# Editing a nanobody against a STAS-like domain

Our target comes from a STAS-like domain-containing protein of Flavobacterium: MNVKMLSFGSSLSSRLKGREVFNIIKPDVLASDLLVLDFEGINLMTLSFGTELFDSLNYNGKENIEIINANQKIESIIKFCMTNLKPVLA

Our binder starts as this 122-residue nanobody: QVQLQESGGGLVQAGGSLRLSCAASGRTSFIQTMGWFRQAPGKEREFVAAVNLFTGGTYNADSVKGRFTISRDNAKNTVSLQMNSLKPEDTAVYYCAAATSPFLRLRSFLYWGQGTQVTVSS

This is the structural model for those sequences.
Amino acid sequence: MNVKMLSFGSSLSSRLKGREVFNIIKPDVLASDLLVLDFEGINLMTLSFGTELFDSLNYNGKENIEIINANQKIESIIKFCMTNLKPVLA
Amino acid sequence: QVQLQESGGGLVQAGGSLRLSCAASGRTSFIQTMGWFRQAPGKEREFVAAVNLFTGGTYNADSVKGRFTISRDNAKNTVSLQMNSLKPEDTAVYYCAAATSPFLRLRSFLYWGQGTQVTVSS
């Protein structure tokens, strides 16, 4: 499963937007083992967006996430979000 | 997207030591967890040890605690497993594995090496 983040805009900001993006991709996330998030063309991602998206993925049991085409600033935010994931009780 | 290469397996007598190494190449920047699983003939693949590359935390299965030590070399994207006081029951194919998550369940690991045989004779 490959999600082109650019389809949601080149600037990814706010918790609300993070929730909206998660709700759009949720059916595809549940249907696949591997999720690939493609950040080509993304100029900005805020911590609030990233936290909401990755926490929502984690809460829904998505453990196999691959990141491609993120610039260095976005990569640092993603790594921070992924380091702070909380275990989900199975 | 990520390739893992194990080395260091072989034949050793009980009570001996071996050191396994695993080198990661490719798009490694998001690899959070690297570690080792093993599979003995007729058994399921089981967790051995792992290190979280973002936090530095290390984890060992109870069966190897005190005998095996996992370590990392950040400069080379390499993890090593020092295996001391080896027992015949440690005989297995050892697989290097890598994940983008902090979880240690088998299904959480996206990338796998081809495996290296460790044989411990009595």
């Amino acid at each position: 499963m490959n999600v082109k983040m650019l389809s949601f805009g080149s600037s990814l900001s706010s918790r609300l937007k993070g929730r909206e993006v998660f709700n759009i991709i949720k059916p595809d996330v549940l249907a696949s083992d591997l999720l690939v998030l493609d950040f080509e063309g993304i100029n900005l991602m805020t911590l609030s967006f990233g936290t909401e998206l990755f926490d929502s993925l984690n809460y829904n049991g998505k453990e196999n996430i691959e990141i491609i085409n993120a610039n260095q600033k976005i990569e640092s935010i993603i790594k921070f979000c992924m380091t702070n994931l909380k275990p989900v009780l199975a | 997207q990520v390739q893992l290469q194990e080395s260091g397996g072989g034949l050793v007598q009980a009570g001996g030591s071996l050191r396994l190494s695993c080198a990661a190449s490719g798009r490694t920047s998001f690899i959070q967890t690297m570690g080792w699983f093993r599979q003995a003939p007729g058994k399921e693949r089981e967790f051995v040890a792992a290190v979280n590359l973002f936090t530095g935390g290390t984890y060992n299965a109870d069966s190897v605690k005190g005998r095996f030590t996992i370590s990392r070399d950040n400069a080379k994207n390499t993890v090593s497993l020092q295996m001391n006081s080896l027992k015949p029951e440690d005989t297995a194919v050892y697989y290097c594995a890598a994940a983008t998550s902090p979880f240690l369940r088998l299904r959480s690991f996206l990338y796998w090496g081809q495996g290296t045989q460790v044989t411990v004779s009595s």

The site spans target strands carrying Leu34 and Ile65 to Ile68, a helix running through Glu75, Lys79 and Met82, a loop holding Glu63 and Asn64, and the tail from Leu85 to Ala90. Numbering is sequential along each chain, with no antibody scheme. Every structure and every shift in binding here comes from computation, not measurement.

We build each variant on the best design so far, which we call the working design.

## Arginine in place of Phe103, alanine in place of Leu110

We begin in the binder's CDR3 loop. The starting design cannot be placed reliably on the target, so neither old residue has known contacts. This variant is inferior by the score, and we drop it. It too lacks a dependable pose, leaving the cause open.

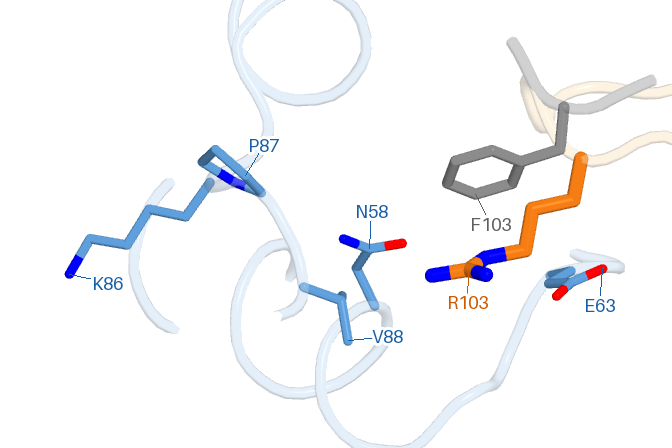
Arginine (orange) in place of Phe103 (gray), with target residues including Asn58, Glu63 and Pro87 in blue. In every panel, a dashed line is a polar contact in that particular model; some don't hold up in repeat predictions, and the text doesn't count them.

## Valine in place of Thr100

Next, a CDR3 hydroxyl with no known partner becomes a methyl group. The score is about level, so we keep threonine. There is still no trustworthy pose to interpret.

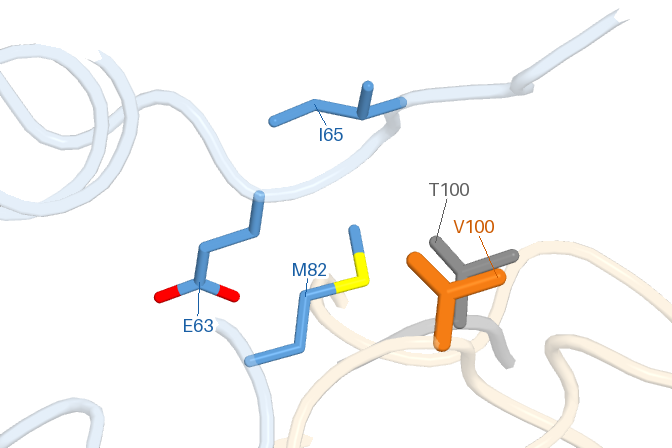
Valine in place of Thr100, with target Glu63, Ile65 and Met82.

## Aspartate in place of Ser29, leucine in place of Phe30

In CDR1, where contacts are equally unknown, we add a charge and remove a ring. The result is inferior by the score and is set aside. With the complex unsettled, we cannot say why.

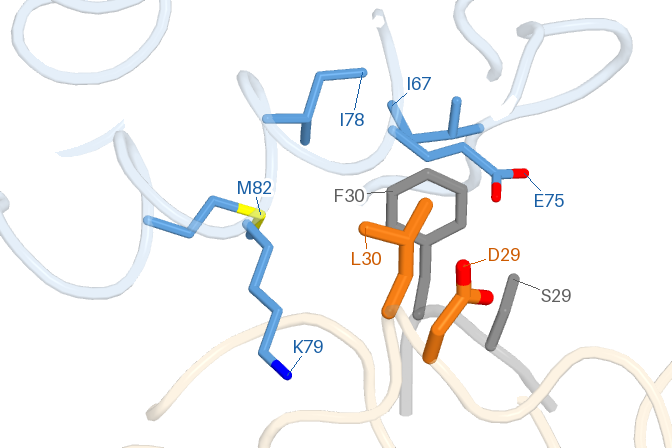
Aspartate and leucine at binder positions 29 and 30, with target Ile67, Glu75, Ile78 and Lys79.

## Asparagine in place of Thr100, threonine in place of Ser101

Two small CDR3 residues without assigned contacts change shape but stay polar. By the score this variant is superior, and it becomes the working design. Now we have a credible pose: Asn100 hydrogen-bonds to the backbone of target Ile65, and Thr101 rests against target Leu85. Either contact might help seat the loop.

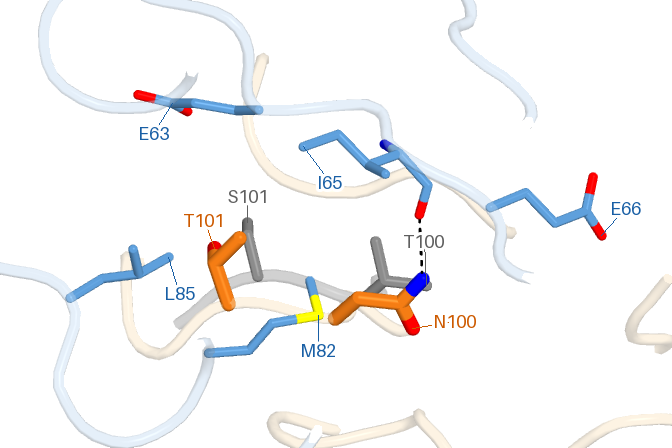
Asparagine and threonine at binder positions 100 and 101, with target Ile65, Met82 and Leu85.

## Threonine in place of Leu104

Leu104, further along CDR3, makes no consistent contact with the target. The variant comes out about even, and leucine stays. Threonine finds no partner either, and a new contact between binder Arg107 and target Glu63 brings no evident benefit.

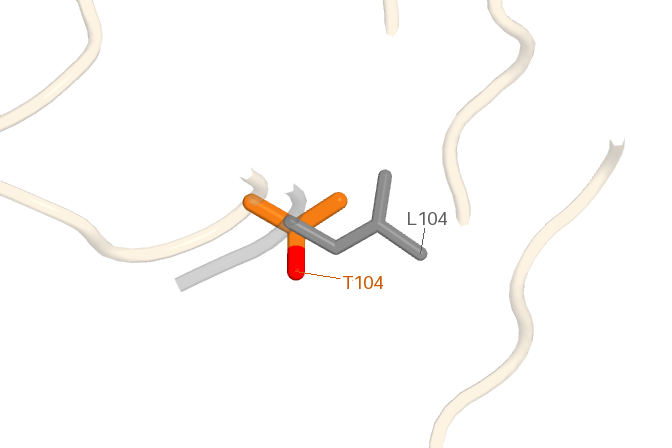
Threonine in place of Leu104, with no target residue near enough to draw.

## Isoleucine in place of Leu110

The binder's Leu110 lies against target Leu34 and Asn64. Moving its branch point leaves the score essentially unchanged, so we retain leucine. Isoleucine holds both contacts and reaches target Glu66, as binder Tyr111 now does. The position seems to tolerate a similar aliphatic shape.

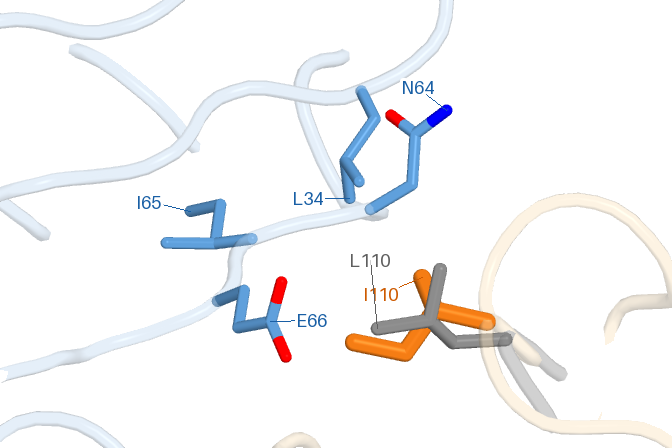
Isoleucine in place of Leu110, with target Leu34, Asn64 and Glu66.

## Arginines in place of Gln32 and Phe103

Gln32 in CDR1 hydrogen-bonds to the backbone of target Met82, while Phe103 nestles among target Asn58, Leu85, Lys86 and Pro87. The pair is far inferior by the score, and we discard it. The model no longer settles on a pose. Long cationic chains may fit these spots poorly, though we cannot separate the edits.

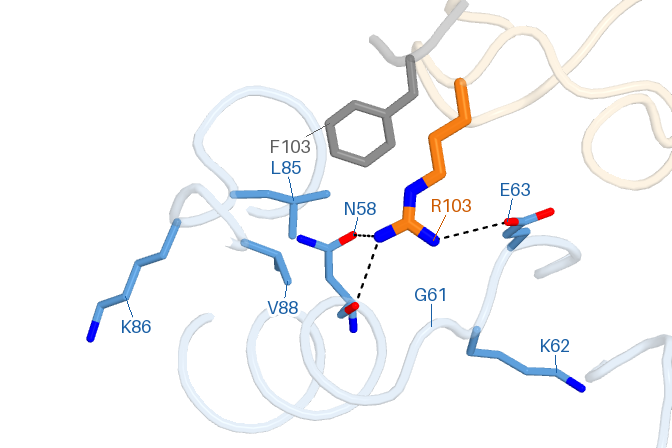
Arginine in place of Phe103, with target Asn58, Glu63, Leu85 and Lys86.

## Histidine in place of Leu110

What about a polar ring where leucine meets target Leu34 and Asn64? It proves inferior by the score, so leucine remains. The binder's placement becomes uncertain, which suggests that this spot prefers a nonpolar, aliphatic chain.

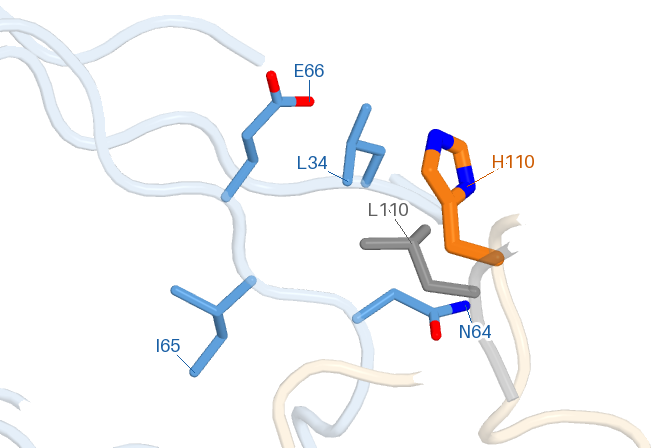
Histidine in place of Leu110, with target Leu34, Asn64 and Glu66.

## Tryptophan in place of Phe54

Over in CDR2, the binder's Phe54 leans on Lys79 and Thr83 of the target helix. Tryptophan is superior by the score, and we carry it forward. It keeps both neighbours and adds target Met82, probably because the larger ring covers more of the helix.

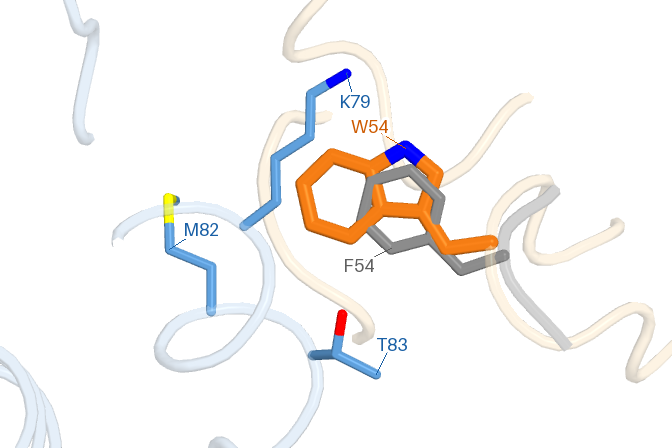
Tryptophan in place of binder Phe54, with target Lys79, Met82 and Thr83.

## Serine in place of Phe109, isoleucine in place of Leu110

In CDR3, Phe109 only grazes target Asn64, while Leu110 contacts both that residue and target Leu34. We get a far inferior score, with no reliable pose, and keep neither edit. Isoleucine alone is tolerated in an earlier variant, so suspicion falls on serine. Perhaps the Phe109 ring supports the binder's own loop.

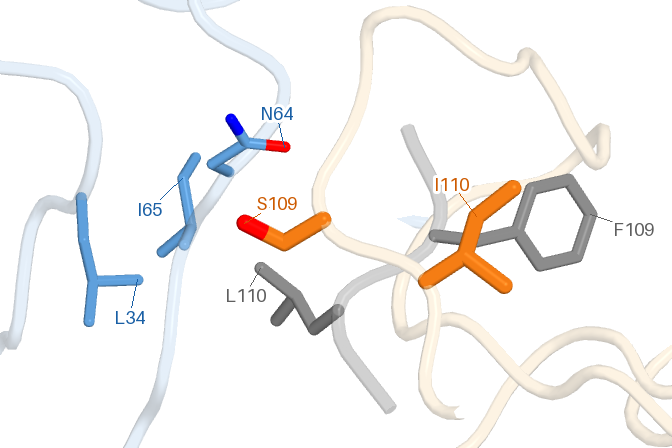
Serine and isoleucine at binder positions 109 and 110, with target Leu34, Asn64 and Ile65.

## Aspartate in place of Asn100, tyrosine in place of Phe109

Asn100 bonds to the backbone of target Ile65, and Phe109 brushes target Asn64. By the score, the variant is far inferior, and the working design stands. No dependable pose survives. Aspartate cannot donate a hydrogen bond as asparagine can, and its charge may be unwelcome near target Glu63 and Glu66, but tyrosine's hydroxyl could also be responsible.

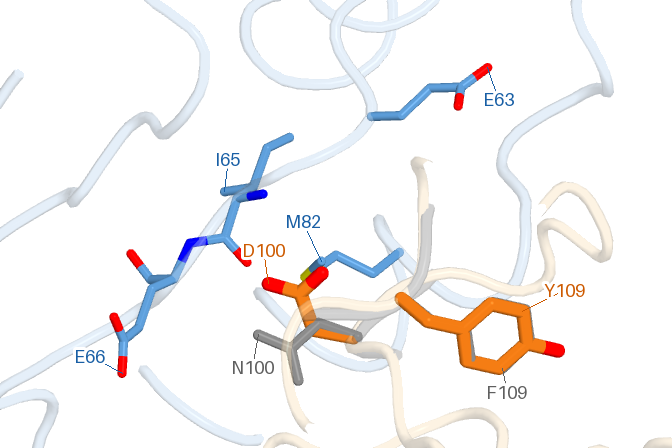
Aspartate and tyrosine at binder positions 100 and 109, laid onto the earlier pose, with target Glu63, Ile65 and Glu66.

## Proline in place of Leu106

Leu106 in CDR3 has no lasting partner on the target. The two designs roughly tie, and we stay with leucine. Proline has no partner either, and although binder Leu110 slips off target Leu34, the loop apparently accepts the stiffer backbone.

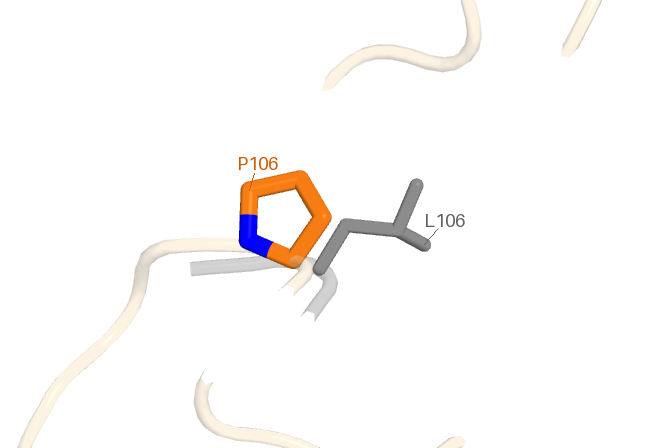
Proline in place of Leu106, with no target residue within drawing distance.

## Methionine in place of Leu110

Now an unbranched chain replaces the leucine beside target Leu34 and Asn64. This one is superior by the score and joins the working design. Methionine lies along target Asn64 and Glu66, leaving Leu34, while binder Arg107 loses a backbone hydrogen bond to target Asn64. Flexibility may improve the fit; merely reaching Glu66 is an unlikely explanation, since isoleucine does that too.

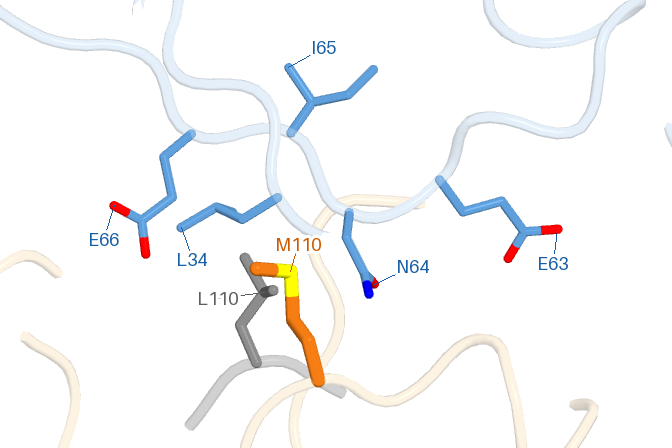
Methionine in place of Leu110, with target Leu34, Asn64 and Glu66.

## Threonine in place of Leu104, revisited

Leu104 still has no regular target contact, but the binder now carries Trp54 and Met110. This time threonine is superior by the score, and we keep it. It gains no steady partner, so the contacts do not explain the difference.

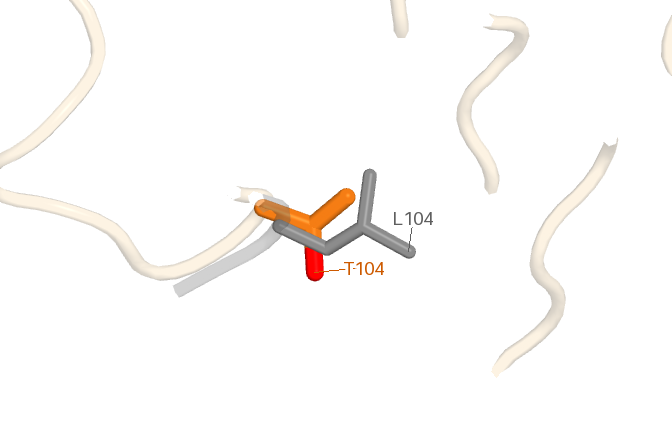
Threonine in place of Leu104, with no target residue close enough to show.

## Arginine in place of Phe30, isoleucine in place of Ser108

Phe30 in CDR1 sits among target Ile67, Glu75, Ile78 and Lys79, and Ser108 in CDR3 hydrogen-bonds to target Glu63. Far inferior by the score, this variant is dropped. The binder adopts a different pose, with Arg30 disengaged and Ile108 against the target's Phe54, Ile65, Ile67, Ile78 and Met82. Plausibly, isoleucine takes over the greasy patch that the ring vacates, at a cost to the overall fit.

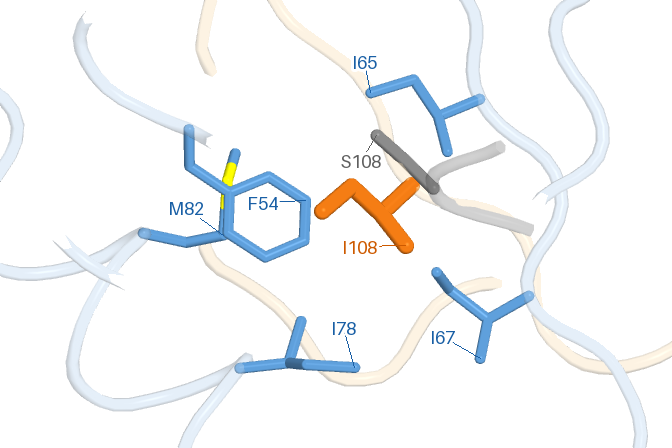
Isoleucine in place of Ser108, the old binder laid onto the new pose, with target Phe54, Ile65, Ile67, Ile78 and Met82.

## Isoleucine in place of Phe103, threonine in place of Arg105

Phe103 now touches target Asn58, Glu63 and Leu85 to Pro87, and its CDR3 neighbour Arg105 forms a salt bridge with that glutamate. The score marks this variant as far inferior, so both edits go. Ile103 loses target Asn58 and Leu85, and Thr105 scarcely reaches Glu63. Binder Thr101, Arg107 and Ser108 also let go of Glu63, suggesting that a whole polar network unravels.

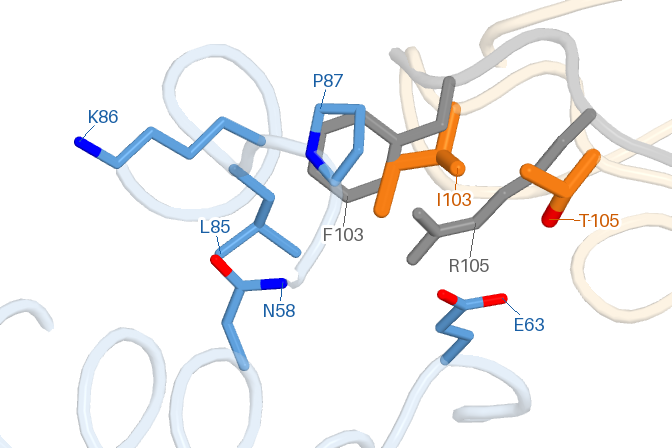
Isoleucine and threonine at binder positions 103 and 105, with target Asn58, Glu63 and Pro87.

## Valine in place of Asn100, asparagine in place of Phe103

Here we give up the amide bonded to target Ile65's backbone, along with the ring between target Asn58, Glu63 and the tail. The combination is superior by the score, and we adopt it. Val100 presses on target Met82, while Asn103 hydrogen-bonds to target Asn58, Glu63 and the backbone of Val88. Binder Phe47, Tyr59 and Pro102 gain contacts with target Ala90, Leu89 and Pro87, respectively. A smaller polar residue may let the tail draw closer, but neither edit can claim the credit alone.

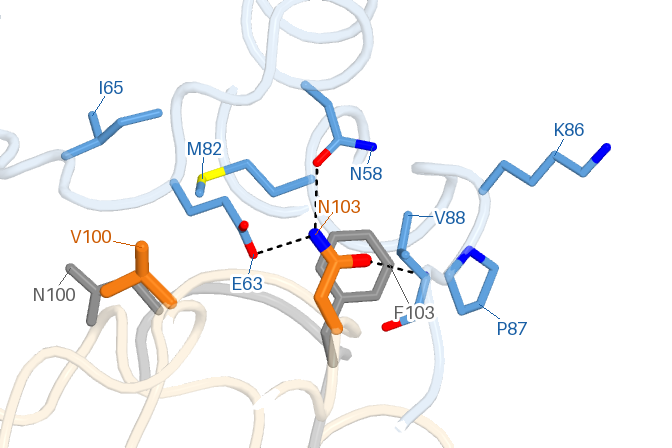
Valine and asparagine at binder positions 100 and 103, with target Asn58, Glu63, Met82 and Val88.

## What this target wants

The best design carries Trp54, Val100, Thr101, Asn103, Thr104 and Met110. It is far superior to the start by the score, and its interface is predicted with confidence.

Here is its sequence: QVQLQESGGGLVQAGGSLRLSCAASGRTSFIQTMGWFRQAPGKEREFVAAVNLWTGGTYNADSVKGRFTISRDNAKNTVSLQMNSLKPEDTAVYYCAAAVTPNTRLRSFMYWGQGTQVTVSS

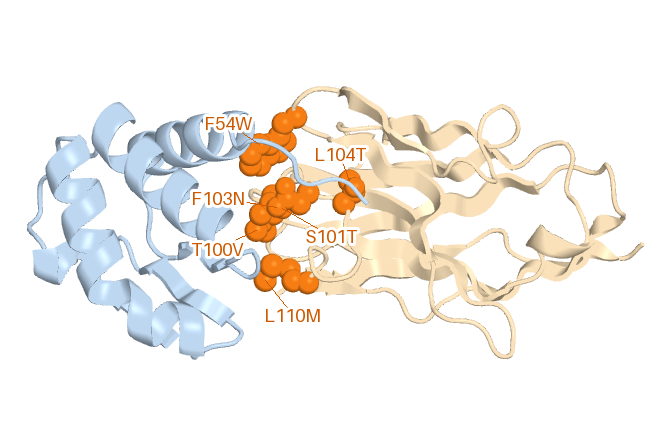
The final complex, target pale blue and binder pale orange, with side chains that differ from the start as orange spheres.

Along the target helix, the predictions favor aromatic rings: binder Phe30 against target Ile67 and Ile78, and binder Trp54 across target Lys79, Met82 and Thr83. Binder Ser29 and Gln32 add hydrogen bonds there, and Val100 adds nonpolar contact.

Around target Glu63, they favor positive charges and hydrogen-bond donors, supplied by binder Arg105, Arg107, Ser108 and Asn103. For the target's tail, they favor small polar residues, with binder Asn103 (tested together with Val100) and Thr104 bonding to its backbone in the final model. Beside target Asn64, they prefer flexible, nonpolar methionine at binder position 110.

The predictions disfavor histidine at that position. On the evidence of paired edits only, they also argue against arginine at binder positions 30, 32 or 103, aspartate at 100, replacing Phe109, and stripping away the partners of target Glu63.